# Shaping a minibinder for a DUF1618 protein

The target is a DUF1618 domain-containing protein from Triticinae, possibly just one domain of it. Its binding site centres on a strand near the N-terminus, together with neighbouring strands and loops.

Target sequence: MDLMLWVDLACGILALDTSGLLLQRRPELRYGPLPDECQSPGNNGLARERCVGVSEGMVRFLEISNYERIRLWTLVDIGTGGWTLDHQLDLENLWDEDGFKAMGLPNDCPAVAFIHREHATMAYFFQESQLFHVDMSTGKFMDVQYFMMNNPPADYHSSRFVRPWKLPQSLFSG

Starting minibinder, 66 residues: GERVKVKRLLSVERVDDEEGIRYEIEALLIDDDGEEFPVIWTRWDDGSATADKPIDDENFYPLSIR

Backbone model:
Amino acid sequence: MDLMLWVDLACGILALDTSGLLLQRRPELRYGPLPDECQSPGNNGLARERCVGVSEGMVRFLEISNYERIRLWTLVDIGTGGWTLDHQLDLENLWDEDGFKAMGLPNDCPAVAFIHREHATMAYFFQESQLFHVDMSTGKFMDVQYFMMNNPPADYHSSRFVRPWKLPQSLFSG
Amino acid sequence: GERVKVKRLLSVERVDDEEGIRYEIEALLIDDDGEEFPVIWTRWDDGSATADKPIDDENFYPLSIR
């Protein structure tokens, strides 16, 4: 399947299937709304709380619900917006992890960063100048990466990582 | 911040030349003020996609899947 997607973090995903152009077929647009409970039309500030990415060849939706729960969804049917909720994790359980406590950060809601391209249960988050990741299938804190930026933005969020370039290799060795 | 939506697809072309295989995709966007403007995305074989102009909406972005 050869797709171009436009993500609207508030509402859904518009998909263009370009795979038939070599066969002189007309390209098709399909719209897949986000899960009903995640609909937030008109909201323009969701990049801290949500991201959509491709992981293990599938479209995944990572979001923090009500500042209390991380949820990971997989799109199973682009044309209808059929999503499955694969995993969820209460932030209170994350804050209780020894690895999280060792970071010395307050028990605050982190920002969503991205989903690992090759390991769909590995979800990444920002808090202050740290990037950490969690295995959503086990609920375990996995590791933290401290990164240095000379002019860090005041706010890190997922839209800064929706790009074609590979992440630093060190993020994948942990 | 501003919100944008895709109003309609204008054109899709597959290009295969010395720069490589890519898709040139033009769509009409519409913003909160009702202003319409075209944007062209180039989608390359490696899955990257770039727009011909900046889009000021943090909730809206392209992805590709192969």

The binder's fifth strand and the loop before it pair with the backbone of target Leu3, Leu5, Val7 and Leu9, while its sheet covers target Met4, Trp6 and Leu16. All structures and outcomes here come from computation, not measurement. Each mutant is built from the current lead, the best design so far, and compared with it.

## 1. Gly1Gln

Binder Gly1 hydrogen-bonds through its backbone to target Asn44. What does adding a side chain do?

Prediction: The modelled interaction gets stronger, and this mutant becomes the current lead. Gln1 keeps the bond and also rests against Asn44, which probably explains the gain.

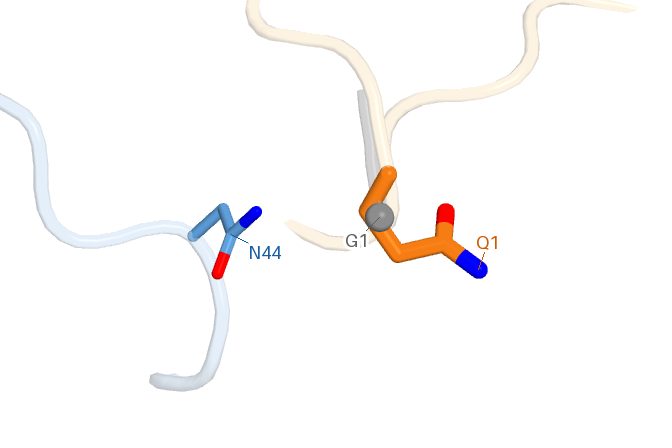
Gly1Gln beside target Asn44, with the old residue gray, the new one orange and target residues blue. Here and below, any dashes link polar atoms that lie close in one sampled model; the description keeps to bonds found in a majority of the models.

## 2. Glu58Leu

Glu58, in a binder loop, only grazes target Leu9 and Ala47. How does leucine fare here?

Prediction: The modelled interface deteriorates sharply, leaving no reliable pose. Glutamate's sparse contacts do not explain so large a loss.

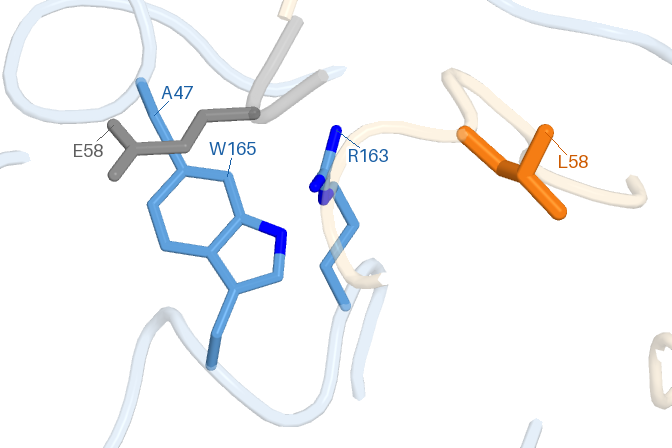
Glu58Leu overlaid on the current lead's pose, with target Ala47, Arg163 and Trp165.

## 3. Tyr61Leu

On the binder's fifth strand, Tyr61 pairs with target Val7, touches Val7, Leu9 and Arg163, and hydrogen-bonds to the Val52 backbone. What happens with leucine?

Prediction: The modelled interaction gets much weaker, and the binder's placement becomes uncertain. Leucine could still pair through its backbone, so the missing ring and hydroxyl are the likely cause.

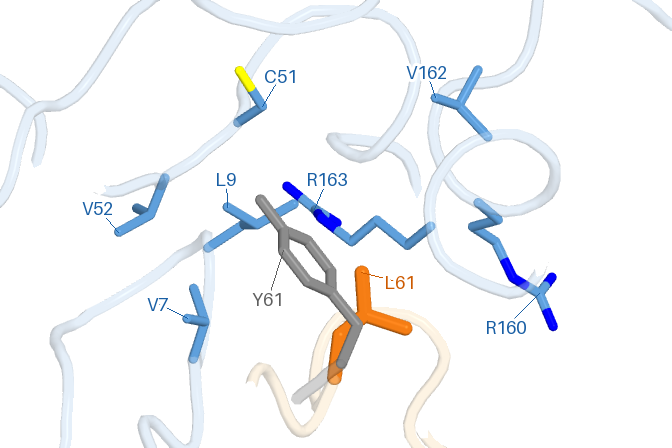
Tyr61Leu among target Val7, Leu9, Val52 and Arg163.

## 4. Arg3Asn

Binder loop residue Arg3 forms a salt bridge with target Asp8 and leans on Asn44. What follows from a shorter, neutral side chain?

Prediction: The modelled interface holds steady, and the change is not kept. Asn3 meets target Gly42, and binder Gln1 loses its hydrogen bond. Binder Lys5 takes over the bridge to Asp8, which may compensate.

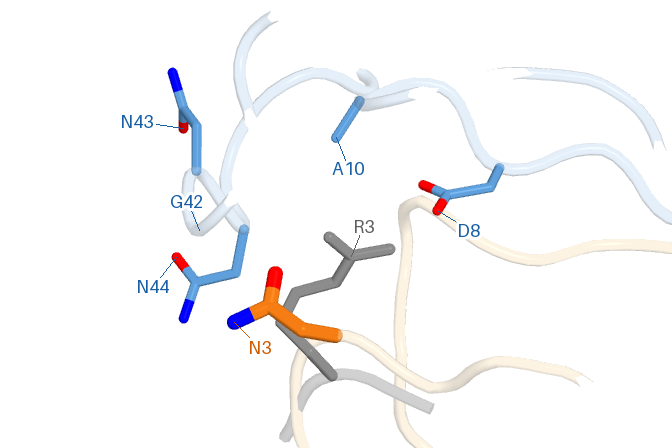
Arg3Asn near target Asp8, Gly42 and Asn44.

## 5. Ser48Ile

Ser48, on the binder's fourth strand, has no lasting contact with the target. Does isoleucine make a difference?

Prediction: A far weaker modelled interaction results, with no dependable pose. The contacts offer no explanation.

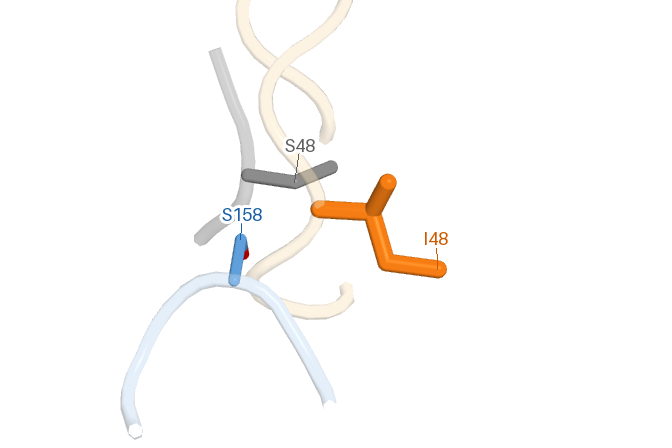
Ser48Ile superposed on the current lead's pose, with target Ser158.

## 6. Arg3Ser and Phe60Asp

Binder Arg3 contacts target Asp8 and Asn44, while fifth-strand Phe60 lies against target Trp6. What do two small polar replacements do?

Prediction: Together they make the modelled interface deteriorate severely, and the binder cannot be placed with confidence. A charge beside Trp6 is plausibly costly, but this mutant does not separate the changes.

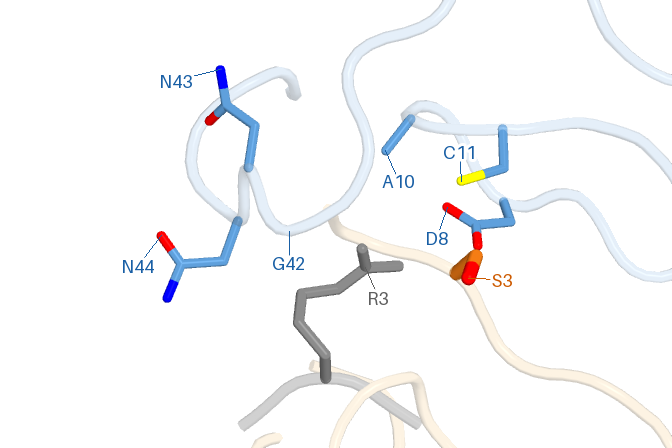
Arg3Ser overlaid on the current lead's pose, near target Asp8, Asn43 and Asn44.

## 7. Glu58Pro

Binder Glu58 brushes target Leu9 and Ala47. How does its loop respond to proline?

Prediction: The modelled interaction is about as strong as before, so Glu58 stays. Pro58 skims those residues plus target Asn44 and Arg160, and binder Arg43 gains a hydrogen bond to target Thr18. The charge seems dispensable, suggesting that leucine's problem lies elsewhere, perhaps in loop shape.

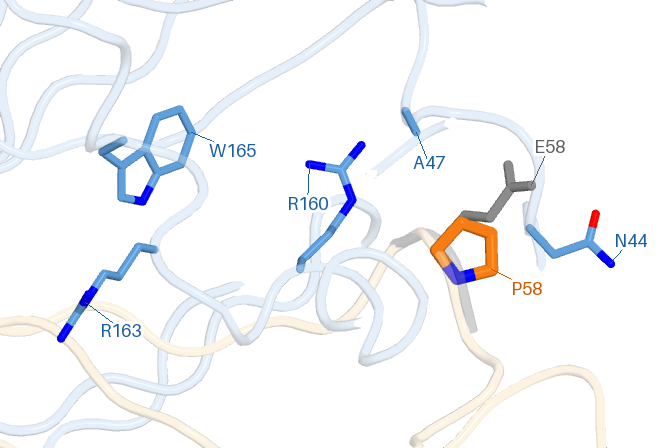
Glu58Pro with target Asn44, Ala47 and Arg160.

## 8. Phe60Ile

The ring of binder Phe60 meets target Trp6. What if this position is aliphatic instead?

Prediction: The modelled interaction weakens greatly, and no trustworthy pose emerges. Hydrophobicity alone appears insufficient, as Trp6 probably needs the reach and flat surface of an aromatic partner here.

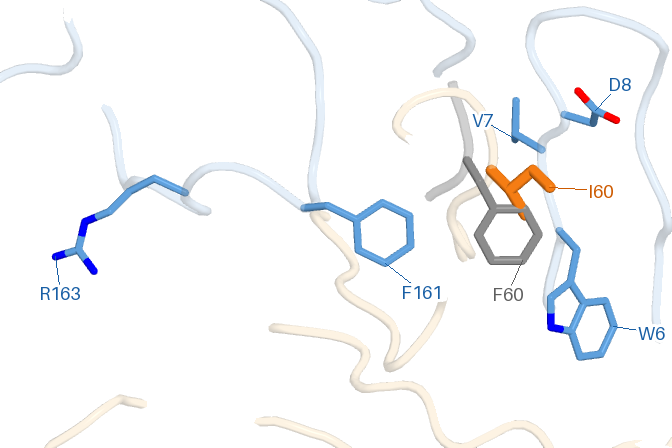
Phe60Ile beside target Trp6, Val7 and Asp8.

## 9. Tyr23Leu

Tyr23, on the binder's second strand, hydrogen-bonds to target Asp2 and touches Thr18 and Leu21. How does leucine compare?

Prediction: The modelled interface improves, and Tyr23Leu joins the current lead. Leu23 retains only the Thr18 contact, but binder Ser64 gains a hydrogen bond to the target Leu3 backbone. The smaller side chain may let the fifth strand settle better.

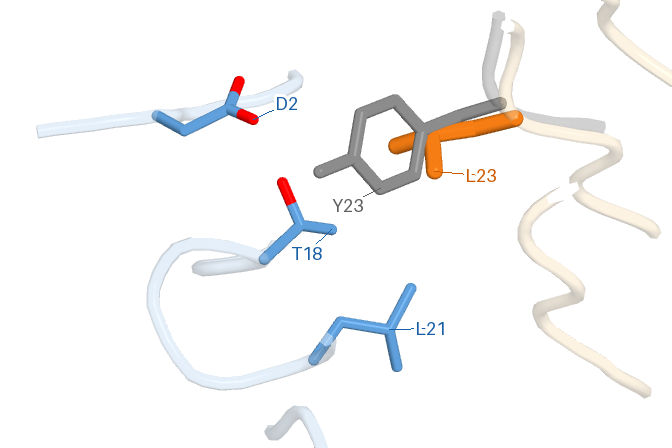
Tyr23Leu with target Asp2, Thr18 and Leu21.

## 10. Ile65Phe

Binder Ile65 pairs with target Leu3 from the fifth strand, its side chain among Leu3, Leu5 and Val54. What does a ring do here?

Prediction: The modelled interaction gets weaker. Phe65 keeps the pairing but trades target Leu5 for Gly57, and binder Ser64 loses its hydrogen bond. The ring likely fits this hydrophobic patch less snugly.

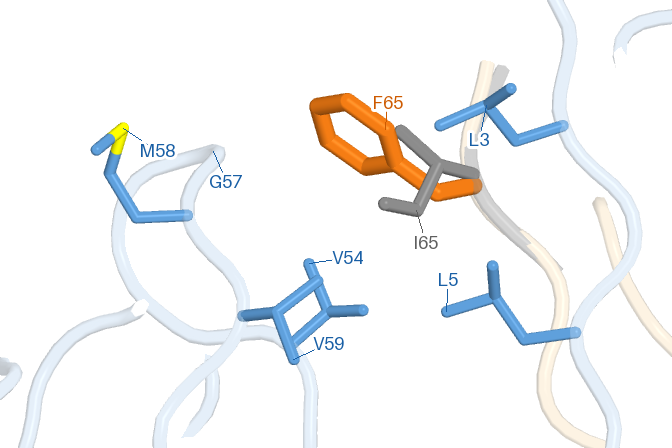
Ile65Phe among target Leu3, Leu5, Val54 and Gly57.

## 11. Trp41Ile and Asn59Lys

Trp41, on the binder's third strand, covers target Met4 and Trp6. Binder loop residue Asn59 pairs with target Leu9, touches Asn44 and hydrogen-bonds to the Asn43 and Leu46 backbones. What comes of changing both?

Prediction: The modelled interface deteriorates drastically, and the pose is uncertain. Reduced aromatic packing, lost amide hydrogen bonds or both could be responsible.

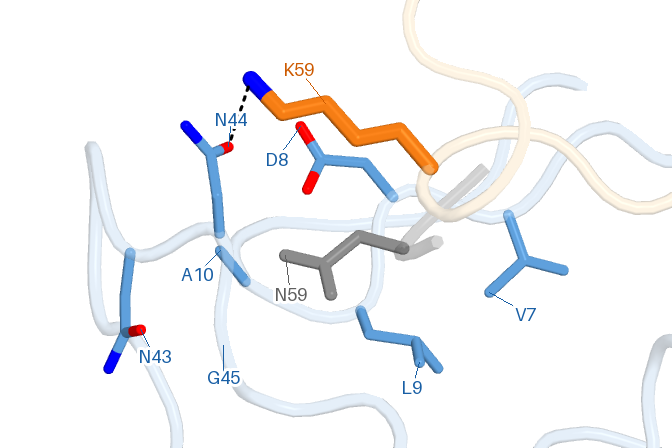
Asn59Lys near target Leu9, Asn43 and Asn44.

## 12. Arg14Ile

From the binder's first strand, Arg14 rests on target Leu22. How does isoleucine suit that neighbour?

Prediction: The modelled interaction becomes much weaker. Ile14 makes no consistent contact, and the binder loses both the Ser64 hydrogen bond and a salt bridge from Arg66 to target Asp2. Arginine's length may be what lets it reach Leu22.

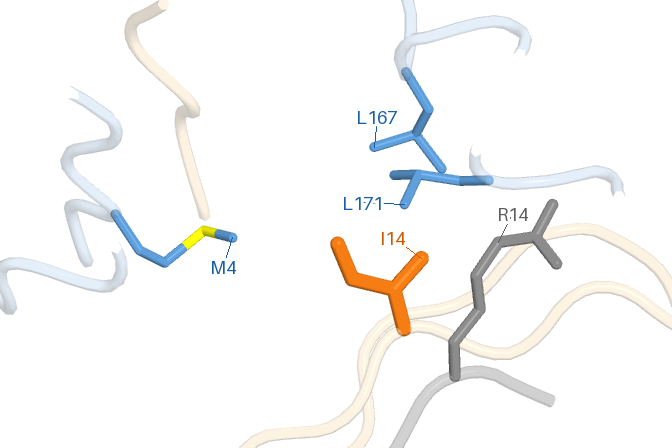
Arg14Ile, with the earlier binder overlaid on the mutant's pose and target Met4, Leu167 and Leu171 drawn.

## 13. Arg66Asn

The binder's C-terminal Arg66 forms a salt bridge with target Asp2. What is the effect of a neutral amide?

Prediction: A steep deterioration of the modelled interface follows. Asn66 scarcely reaches target Met1 and the binder's Ser64 bond disappears, although its Ile65 picks up target Val59. The charge pair probably helps secure this end of the strand.

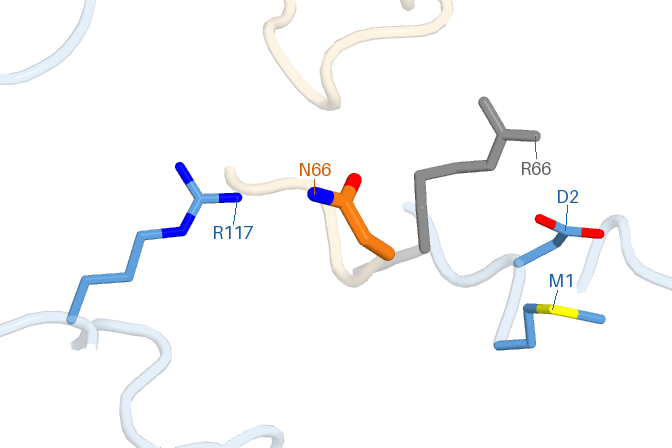
Arg66Asn with target Met1, Asp2 and Arg117.

## 14. Leu23Ser

Binder Leu23 sits against target Thr18. What if this side chain shrinks further?

Prediction: The modelled interaction weakens. Ser23 only brushes target Leu21, and binder Ser64 loses its bond, while binder Arg3 and Arg43 gain hydrogen bonds to target Asn43 and Thr18. Since leucine beats both tyrosine and serine, a medium-sized hydrophobic residue seems to fit best.

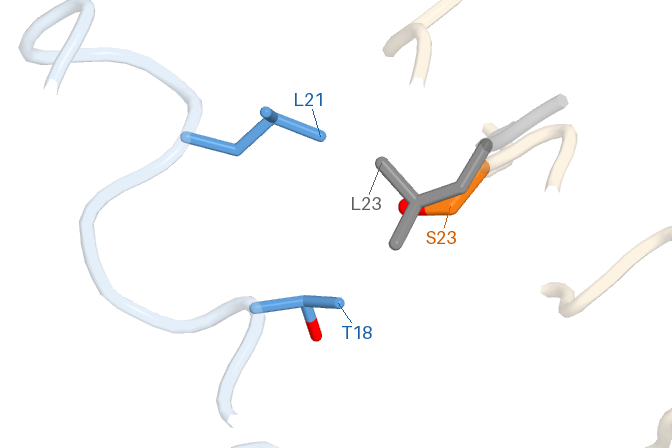
Leu23Ser beside target Thr18 and Leu21.

## 15. Ala27Leu and Ala49Ile

Ala27, on the binder's second strand, has no steady partner, and fourth-strand Ala49 touches target Met4. What happens when both grow?

Prediction: The modelled interface improves, and both changes enter the current lead. Leu27 reaches target Trp6, and Ile49 stays on Met4. Binder Val6 and Trp41 give up contact with Trp6 and Met4 respectively, and binder Arg66 loses its salt bridge. Fuller hydrophobic packing may outweigh these losses, though neither change can be credited alone.

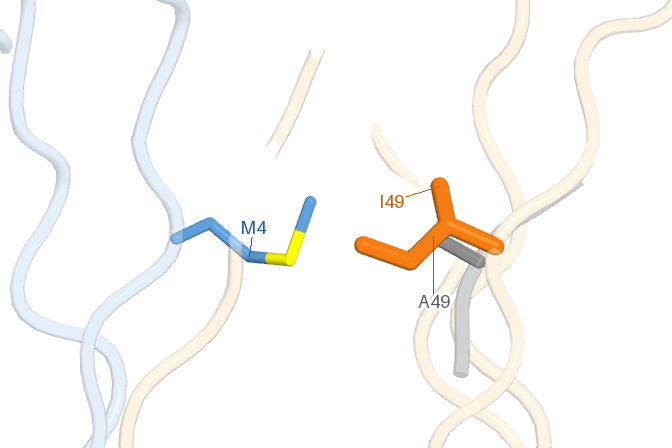
Ala49Ile next to target Met4.

## 16. Leu9Ile and Arg43Phe

The binder's first-strand Leu9 contacts target Leu16 and Leu29. Its third-strand Arg43 forms a salt bridge with target Asp2 and touches Met4. How does this double mutant fare?

Prediction: Its modelled interaction is weaker. Ile9 keeps only Leu29, while Phe43 lies on target Met4 and Trp6 without the bridge. Binder Ile49, Ser64 and Arg66 also lose contacts. Either change might account for the decline.

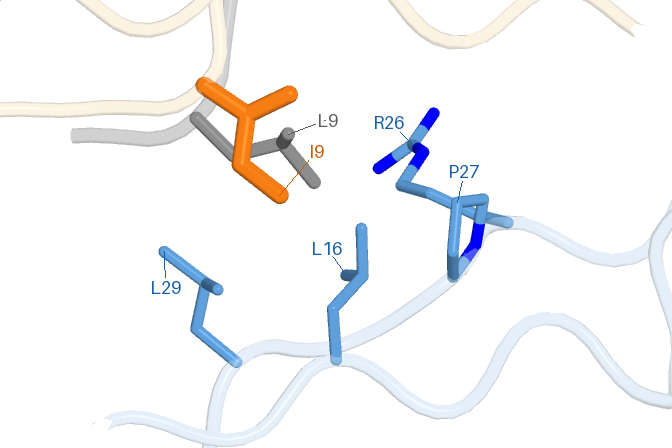
Leu9Ile among target Leu16, Pro27 and Leu29.

## 17. Ser48Trp

Binder Ser48 now lightly touches target Arg163. What does tryptophan bring?

Prediction: The modelled interface is essentially unchanged, and Ser48 stays. Trp48 meets target Trp165 while binder Arg14 leaves target Leu22, possibly an even trade. Bulk alone is therefore unlikely to explain the isoleucine result here.

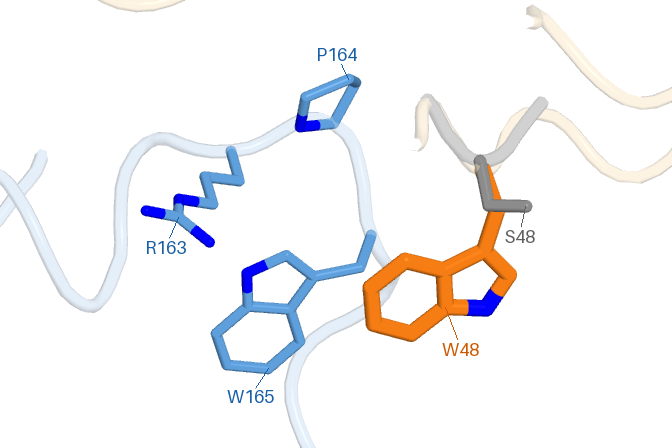
Ser48Trp with target Arg163, Pro164 and Trp165.

## 18. Asn59Val and Ser64Asp

Binder Asn59 hydrogen-bonds to the target backbone at Leu9, Asn43 and Leu46, as binder Ser64 does at Leu3. What follows from replacing both?

Prediction: The modelled interaction gets far weaker. Val59 still pairs with Leu9 and touches target Leu46 and Ala47, but lacks the other hydrogen bonds. Asp64 merely grazes target Leu3 and Val54, and binder Ile65 loses its backbone pairing. New contacts from binder Arg3 and Arg66 do not compensate. Losses at either end of the paired segment could be the cause.

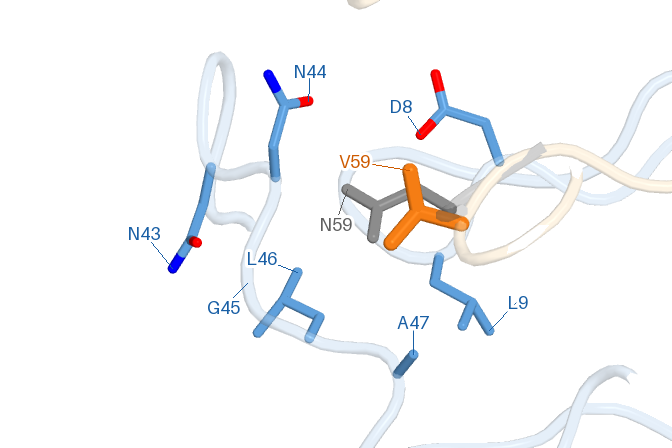
Asn59Val near target Leu9, Asn43, Leu46 and Ala47.

## What this target wants from a binder

The best design is mutant 15, carrying Gly1Gln, Tyr23Leu, Ala27Leu and Ala49Ile. Its interface is confidently predicted, and its modelled interaction is far stronger than the starting design's.

Final sequence: QERVKVKRLLSVERVDDEEGIRLEIELLLIDDDGEEFPVIWTRWDDGSITADKPIDDENFYPLSIR

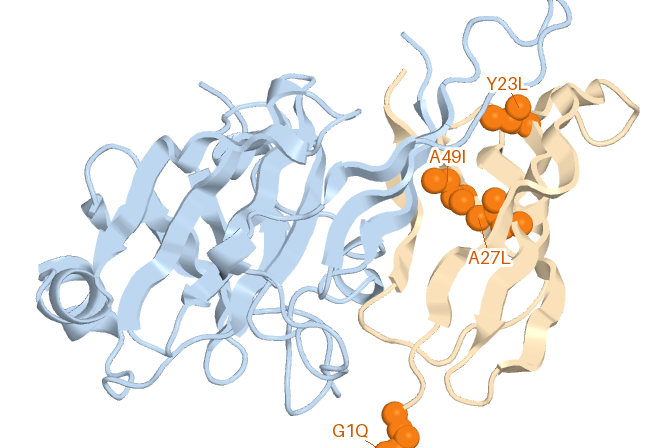
The final complex, with the target pale blue, the binder pale orange and side chains that differ from the start as orange spheres.

The predictions favor backbone pairing from binder positions 59, 61, 63 and 65 along target Leu9 to Leu3. The preferred side chains are aromatic Phe60 against target Trp6, Tyr61 with its ring and hydroxyl, and aliphatic Ile65. Asparagine at 59 appears well suited to bonding with the target loop, although it is never changed alone.

Across the binder's sheet, they favor medium-sized hydrophobic residues: Leu23 by target Thr18, and Leu27 with Ile49 over target Trp6 and Met4. At the binder's rim, they favor Gln1, a long Arg14, and arginines at 66 and perhaps 43 near target Asp2. The hydrogen bond from binder Ser64 is missing in several weaker mutants and may signal a well-seated strand.

The predictions argue against removing the binder's rings at 60 or 61, adding one at 65, shrinking 23 to serine, or shortening Arg14 or Arg66. Positions with little contact also need care: binder 48 and 58 tolerate tryptophan and proline respectively, yet isoleucine at 48 or leucine at 58 greatly weakens the modelled interaction.